A binder for this site on the glutathione-dependent formaldehyde-activating protein (GFA) from Devosiaceae faced a mixed chemical problem. Leucines and a tryptophan offered nonpolar surface, but they lay among aspartates, arginines, histidines and exposed backbone. Covering the greasy parts meant also accommodating polar groups that are costly to take out of water.

The target sequence: MRQTHHGSCHCGAVSFEADVDLSAESRRCNCTYCAKTRYWKSFVGVDDIRLLAGAESLADYRAPDSLWPPDHIHHHFCKTCGVQLYSRGFLEQMGGWFYALNIAVLDGVSPQDFAKVPITYENGVQDKQMEPPEVTSYL

The starting binder, a 115-residue nanobody: QVQLVESGGGLVQAGGSLRLSCAASGFTISTVWMYWYRQAPGKEREWVAAISSSGDKTEYADSVKGRFTISRDNAKNTVYLQMNSLKPEDTAVYYCYVMYYGGYWGQGTQVTVSA

Structure prediction before any mutation:
């Protein structure tokens, strides 16, 4: 069921609201950015994330070696504590503009409810059309 | 390049009204939330209002609820803040903000509310 959740970085400088269905598919990807950040993604629409506080603490990172179109993905994280919050991107196969939300930063979600979230593992290293990677235990 | 330009500030008596505008260029506002913030002298910048890409959702800080109305005109690439029943506590520089690829602020417009 789609619900509004509060999200925040670790130090509290950045907070936001997100509209997300935690029973819907989430994703973990083996590309180096997602693996290094432990990024647990749910895809949402352009209106589904709204910033509440900490605009001056929110930073933007675009991976310089991206093989995707120029506006594919921009990662937003807290400058102070480094926590990855969400990413804004554009892909035609996603219907245009979208957000990827790091659902790990949602407040008030119990471990039991996190455990129910379905996870699809993406093979971003080989770009193999949603085929799962051979190894997922470290994701 | 992304640019935000605010206008419409000024001096007004308590109880009065002002309408602020934020003209955007270098991107289209049609796919993003747009925000108003303000900063009073000696204080941190605080969030005031937000509006969704189509305008169907609006959010307000408790201190301005019922008095301020945020709106947008996507054809003009412009966001507005209608400020009614102004109080001296509303005196601040008002900023338009967007997180597009990065965070972008306008230069701000001064609003001064005299007692």
């Amino acid at each position: 069921m789609r619900q509004t959740h509060h999200g925040s970085c670790h130090c509290g400088a950045v907070s936001f609201e997100a509209d997300v269905d935690l029973s819907a598919e989430s994703r973990r990807c083996n590309c180096t950015y997602c693996a290094k950040t432990r990024y647990w993604k749910s895809f949402v629409g352009v209106d589904d994330i709204r910033l509440l506080a900490g605009a001056e603490s929110l930073a933007d990172y675009r991976a310089p070696d991206s093989l995707w179109p120029p506006d594919h993905i921009h990662h937003h994280f807290c400058k102070t504590c480094g926590v990855q919050l969400y990413s804004r991107g554009f892909l035609e196969q996603m219907g245009g503009w979208f957000y990827a939300l790091n659902i790990a930063v949602l407040d008030g979600v119990s471990p039991q409810d996190f455990a129910k979230v379905p996870i699809t593992y993406e093979n971003g290293v080989q770009d193999k059309q949603m085929e799962p990677p051979e190894v997922t235990s470290y994701l | 390049q992304v640019q935000l330009v605010e206008s419409g500030g000024g001096l007004v008596q308590a109880g009065g009204s002002l309408r602020l505008s934020c003209a955007a260029s270098g991107f289209t506002i049609s796919t993003v939330w747009m925000y108003w913030y303000r900063q009073a002298p000696g204080k941190e910048r605080e969030w005031v209002a937000a509006i969704s890409s189509s305008g169907d959702k609006t959010e307000y800080a408790d201190s301005v609820k019922g008095r301020f109305t945020i709106s947008r005109d996507n054809a003009k690439n412009t966001v507005y803040l209608q400020m009614n029943s102004l109080k001296p506590e509303d005196t601040a520089v008002y900023y338009c903000y967007v997180m597009y690829y990065g965070g972008y602020w306008g230069q701000g417009t001064q609003v001064t509310v005299s007692a």

No experiment stands behind the structures or binding outcomes here; all are computed predictions. In each round, a script made substitutions in the baseline, the best design so far. Residues are numbered sequentially along each chain, not by an antibody scheme.

## Round 1: Y35D+Y97M+Y101W

The predicted effect of Y35D+Y97M+Y101W on binding was strongly negative. In the starting binder, Y35 in CDR1 hydrogen-bonded to the backbone of target L51. In CDR3, Y97 lay against target L51 and A55, while Y101 touched target D71, H74 and W97 and made a backbone hydrogen bond to H76. The variant could not be placed confidently, and no single tyrosine could be blamed.

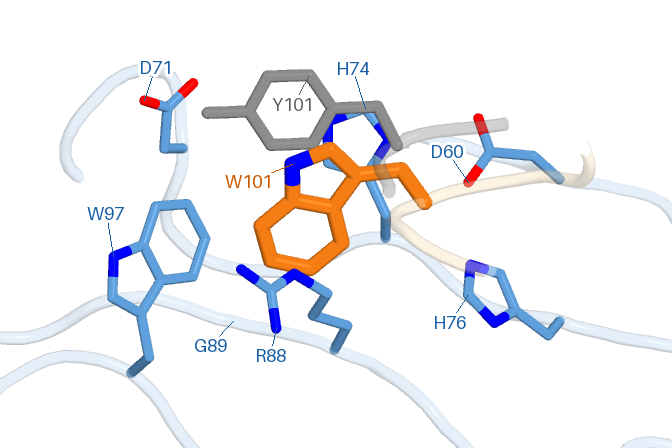
Y101W, overlaid on the earlier pose near target D71, H74, H76 and W97, with the old side chain gray, the new one orange and target residues blue. In every panel, a dashed line is a polar contact in that particular model; the description keeps to bonds found in a majority of the models.

## Round 2: T28D+M99L

The binder received T28D+M99L, and predicted binding declined steeply. T28 in CDR1 had no steady contact, whereas M99 in CDR3 rested on target L58 and H76. No reliable pose emerged. Branched leucine may have fitted that surface less well than flexible methionine, though the added charge at position 28 could also have mattered.

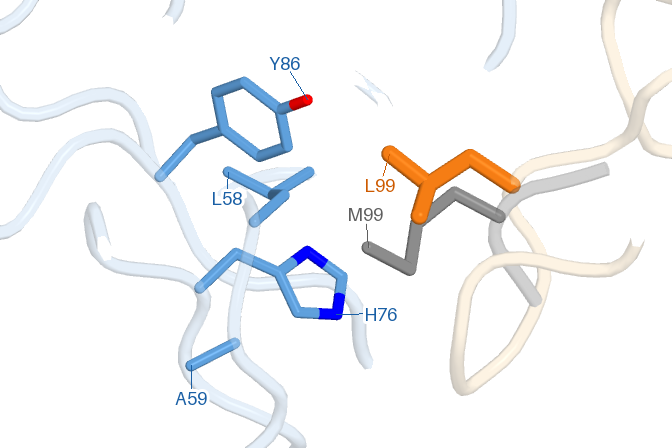
M99L beside target L58, A59, H76 and Y86.

## Round 3: V32E

The V32E variant was expected to bind about as tightly as the baseline. V32 in CDR1 only grazed target R88, and glutamate formed a salt bridge with it. However, binder T31 lost a hydrogen bond to R88, and binder Y100 and M99 lost their packing against target R88 and H76, respectively. The gain and losses plausibly cancelled, and the starting design remained the baseline.

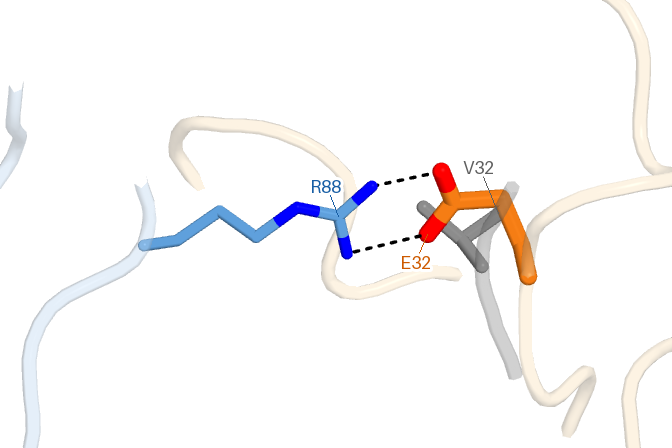
V32E beside target R88.

## Round 4: E59D+Y100W+Y101H

With E59D+Y100W+Y101H, the modelled interaction benefited. E59 in CDR2 had sat near the like charge of target E17, while the shorter aspartate formed a salt bridge with target R50. In CDR3, W100 kept the tyrosine's partners, target R88 and W97, with a broader ring. H101 still touched target H74 and W97 but gave up the contacts with D71 and H76.

Trading repulsion for attraction was a plausible source of the gain, although no substitution was tested alone. All three entered the baseline.

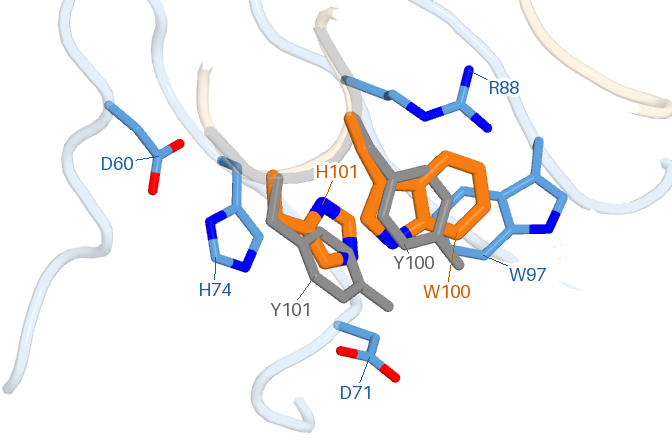
Y101H and Y100W among target D60, D71, H74, R88 and W97.

## Round 5: Y35V

Y35V made predicted binding much weaker. The binder's tyrosine had lain across target R50 and L51 and hydrogen-bonded to the L51 backbone. Valine has neither the reach nor the hydroxyl for that, which probably explained why the variant found no convincing pose.

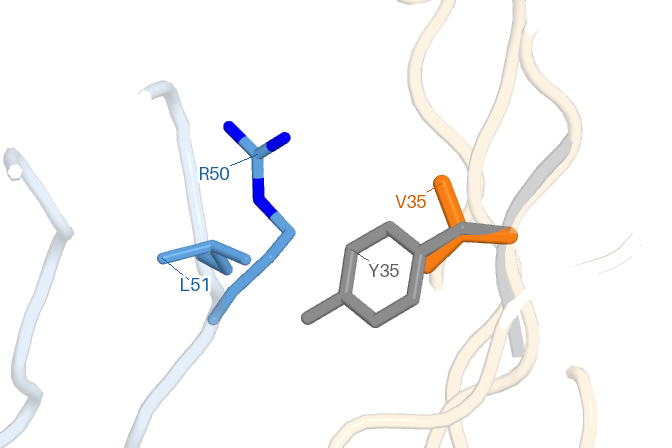
Y35V, overlaid on the earlier pose beside target R50 and L51.

## Round 6: H101Y

The computed effect of H101Y was sharply negative. Binder H101 had leaned on target H74 and W97, and restoring tyrosine left the complex uncertain. The contacts did not explain this, since tyrosine had fitted in the starting design. Its value may have depended on the surrounding residues.

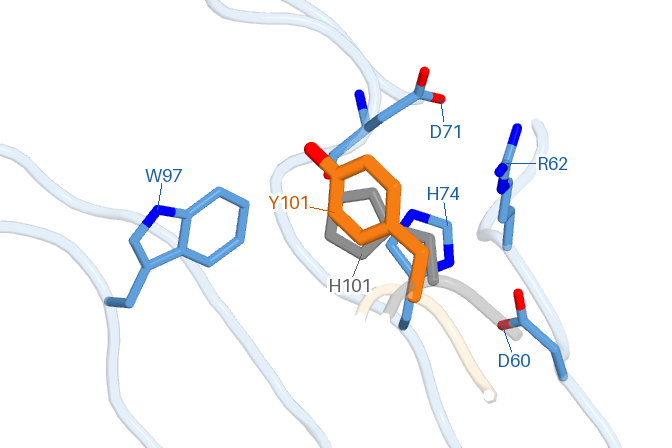
H101Y among target D60, R62, D71, H74 and W97.

## Round 7: T31L+M99Y+W100T

Next came T31L+M99Y+W100T, with a large decline in predicted binding. T31 in CDR1 had hydrogen-bonded to target R88 and touched target W97. Binder W100 had covered the same pair, and M99 had met target L58 and H76. Shrinking tryptophan to threonine could have removed useful packing, but without a trustworthy pose or separate tests, the cause stayed open.

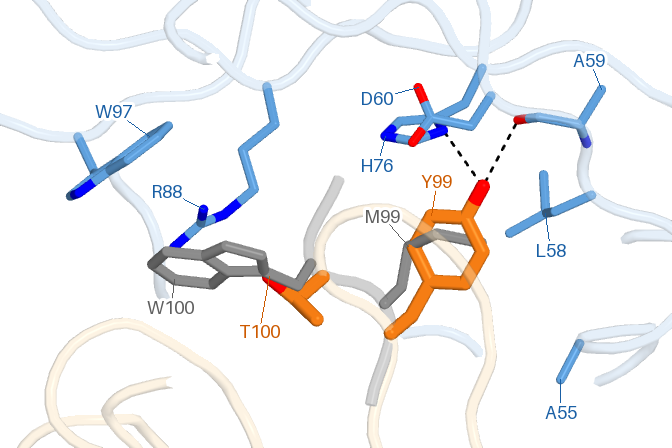
M99Y and W100T near target L58, H76, R88 and W97.

## Round 8: M99F+H101Y

The M99F+H101Y variant was expected to bind more tightly than the baseline. Binder F99 retained methionine's contacts with target L58 and H76 and extended them to A59 and D60. Binder Y101 kept histidine's contacts with target H74 and W97, adding packing and a hydrogen bond with D71. In CDR2, S52 also settled against target D47.

This variant differed from that of round 6 only by M99F, so phenylalanine made the difference when tyrosine occupied position 101. Its flat, rigid ring may have seated CDR3 in a way that suited the tyrosine. Both substitutions were carried forward.

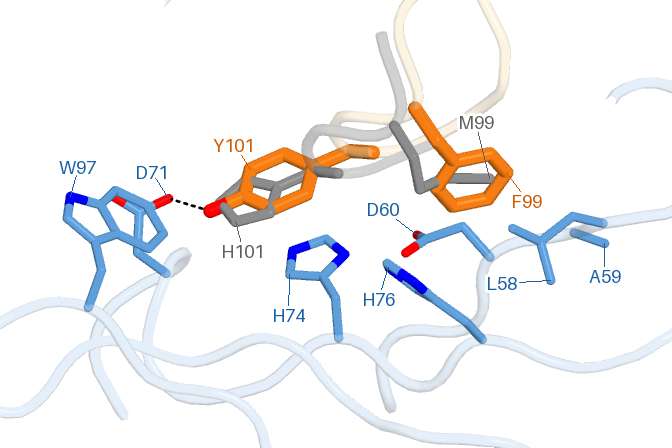
M99F and H101Y among target L58, A59, D60, D71, H74, H76 and W97.

## Round 9: T31Q+Y35D+F99I

Under T31Q+Y35D+F99I, the modelled interaction suffered badly. The replaced residues had all been engaged: T31 with target R88 and W97, Y35 with target R50 and L51, and F99 with the patch around target L58. No dependable pose remained. Exchanging aromatic rings for smaller side chains, one of them charged, probably cost packing.

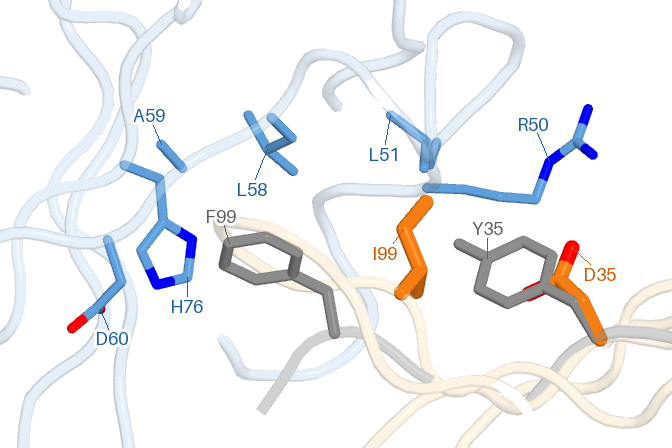
F99I and Y35D, overlaid on the earlier pose near target R50, L51, L58 and H76.

## Round 10: Y35N+S52L+F99W

Y35N+S52L+F99W made computed binding far weaker, and the new contacts could not be assigned. Asparagine was probably too short to replace binder Y35 at target L51. Leucine put nonpolar bulk where S52 had met target D47, and tryptophan may have been too large for the place F99 occupied by target L58 and H76. Any of these could have contributed.

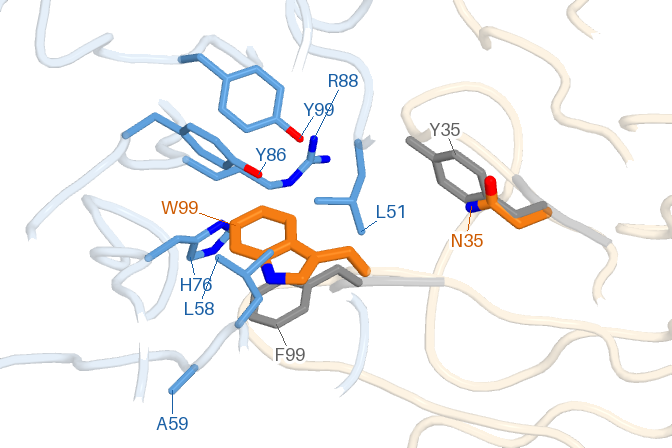
F99W and Y35N, overlaid on the earlier pose near target L51, L58, H76 and Y86.

## Round 11: F99G+Y101H

F99G+Y101H had a strongly negative effect on predicted binding and gave no settled pose. Glycine removed the ring that had covered target L58, A59, D60 and H76, and may also have loosened CDR3. Histidine lacked the tyrosine hydroxyl, the likely partner of target D71.

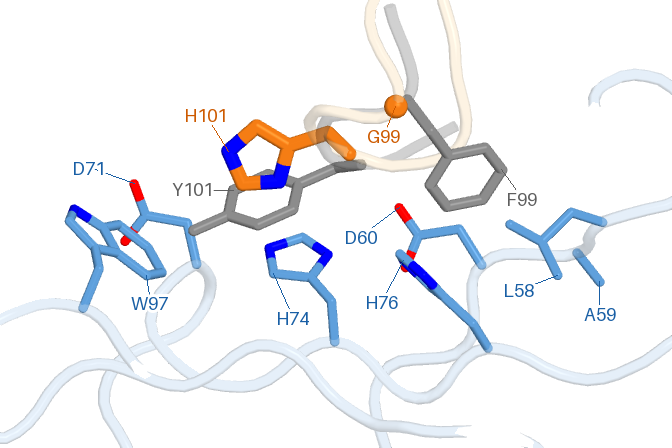
Y101H and F99G near target L58, D71, H74, H76 and W97.

## Round 12: S53N

The single substitution S53N brought a steep fall in predicted binding. S53 in CDR2 had hydrogen-bonded to target D47 through both backbone and side chain. Asparagine can also donate hydrogen bonds, yet the variant could not be positioned reliably, suggesting that the arrangement depended on serine's short reach.

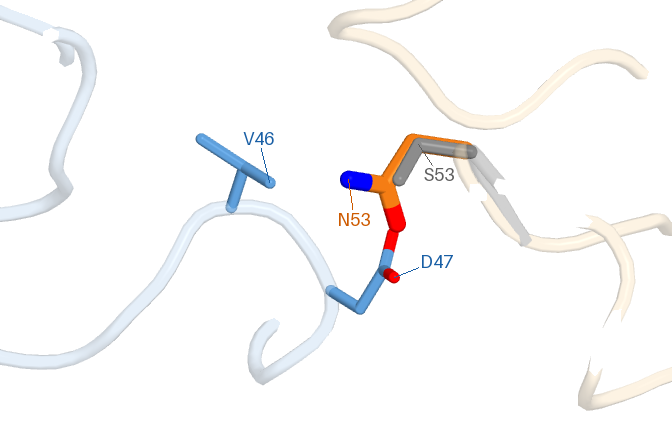
S53N, overlaid on the earlier pose beside target V46 and D47.

## Round 13: V32I

The V32I variant was expected to bind far more weakly than the baseline. Binder V32 merely brushed target R88, yet isoleucine left no credible pose. The contacts offered no explanation, and glutamate had been tolerated here in the starting design.

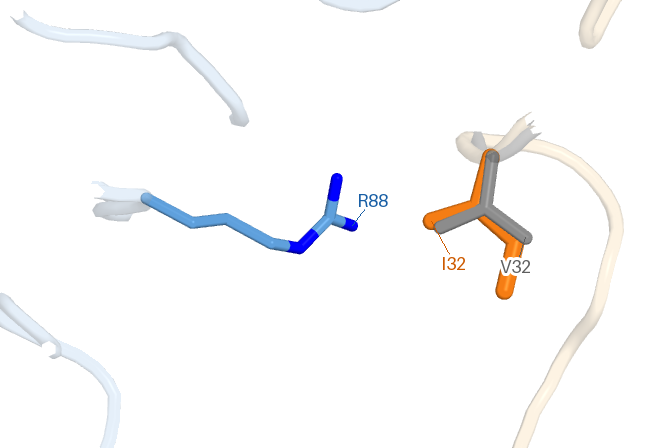
V32I, overlaid on the earlier pose beside target R88.

## Round 14: S53D+D59N+Y101H

The modelled interaction of the S53D+D59N+Y101H variant suffered greatly, and its geometry was unresolved. Aspartate placed a negative charge where binder S53 had bonded to target D47, inviting repulsion. D59N removed the charge that had paired with target R50, and Y101H removed the tyrosine that had bonded to target D71. Their separate costs were unknown.

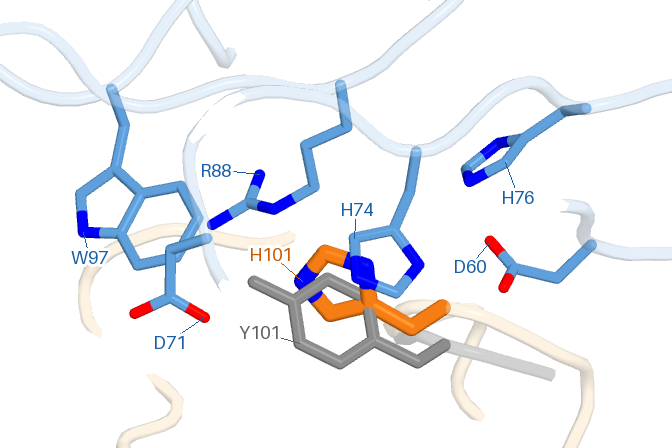
Y101H, overlaid on the earlier pose near target D71, H74, H76 and W97.

## Round 15: Y97H+F99V+Y101R

Y97H+F99V+Y101R made predicted binding much weaker. Binder Y97 had covered target L51 and A55 and hydrogen-bonded to the A55 backbone, while F99 and Y101 had spanned target residues including L58, H76, H74 and W97. The variant had no well-defined pose. Smaller side chains and a flexible arginine probably could not reproduce this aromatic face.

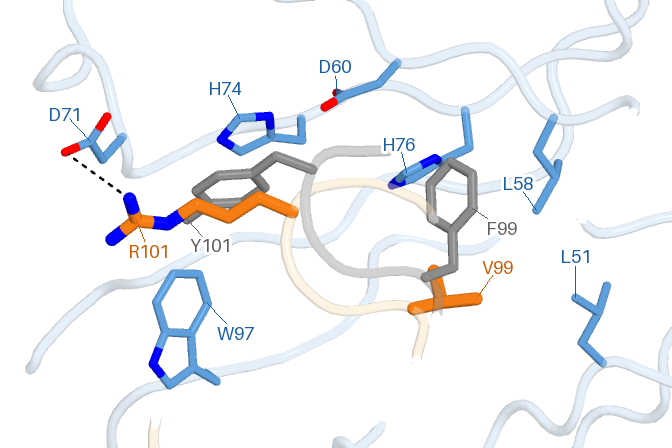
F99V and Y101R near target L58, D60, D71, H74, H76 and W97.

## Round 16: T31I

The predicted effect of T31I on binding was positive. Isoleucine kept threonine's contact with target W97 but lost its hydrogen bonds to target R88, which bonded instead to the backbone of binder F99 and W100. A nonpolar side chain may have suited the tryptophan while freeing the arginine to engage CDR3. The substitution was kept.

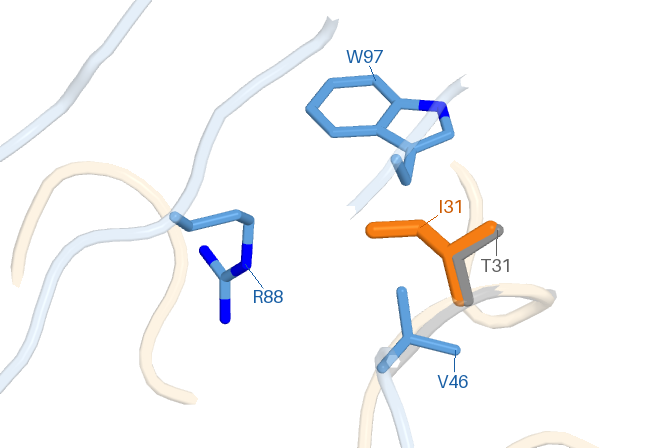
T31I beside target V46, R88 and W97.

## What the target wanted

The best design carried T31I+E59D+M99F+Y100W, with position 101 back at tyrosine. It was predicted to bind far better than the start, through a confidently modelled interface.

Its sequence: QVQLVESGGGLVQAGGSLRLSCAASGFTISIVWMYWYRQAPGKEREWVAAISSSGDKTDYADSVKGRFTISRDNAKNTVYLQMNSLKPEDTAVYYCYVFWYGGYWGQGTQVTVSA

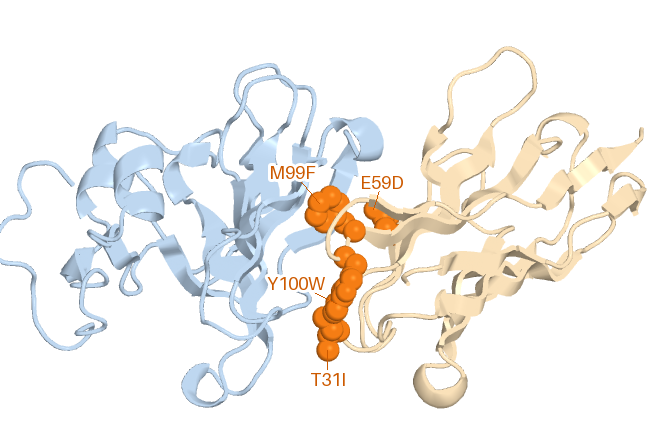
The final complex, with the target pale blue, the binder pale orange and side chains that differ from the start as orange spheres.

The predictions favored an aromatic binder face with well-placed polar groups. Binder Y35 and Y97 combined packing with hydrogen bonds to the target backbone at L51 and A55. Binder F99 covered target L58 and H76, W100 met target R88 and W97, and Y101 reached target D71, doing best alongside F99. At binder position 31, isoleucine was preferred to threonine. Binder W33 and W105 also lined the interface but were never varied.

In CDR2, the predictions favored short polar side chains: serine at 53 facing target D47 and, less certainly, aspartate at 59 facing target R50.

They argued against shrinking Y35, enlarging S53 or putting isoleucine at 32. Every variant with something other than methionine or phenylalanine at 99 also fared poorly, though always with other substitutions present. Nor did they reward a new salt bridge to target R88 when it came at the expense of existing contacts.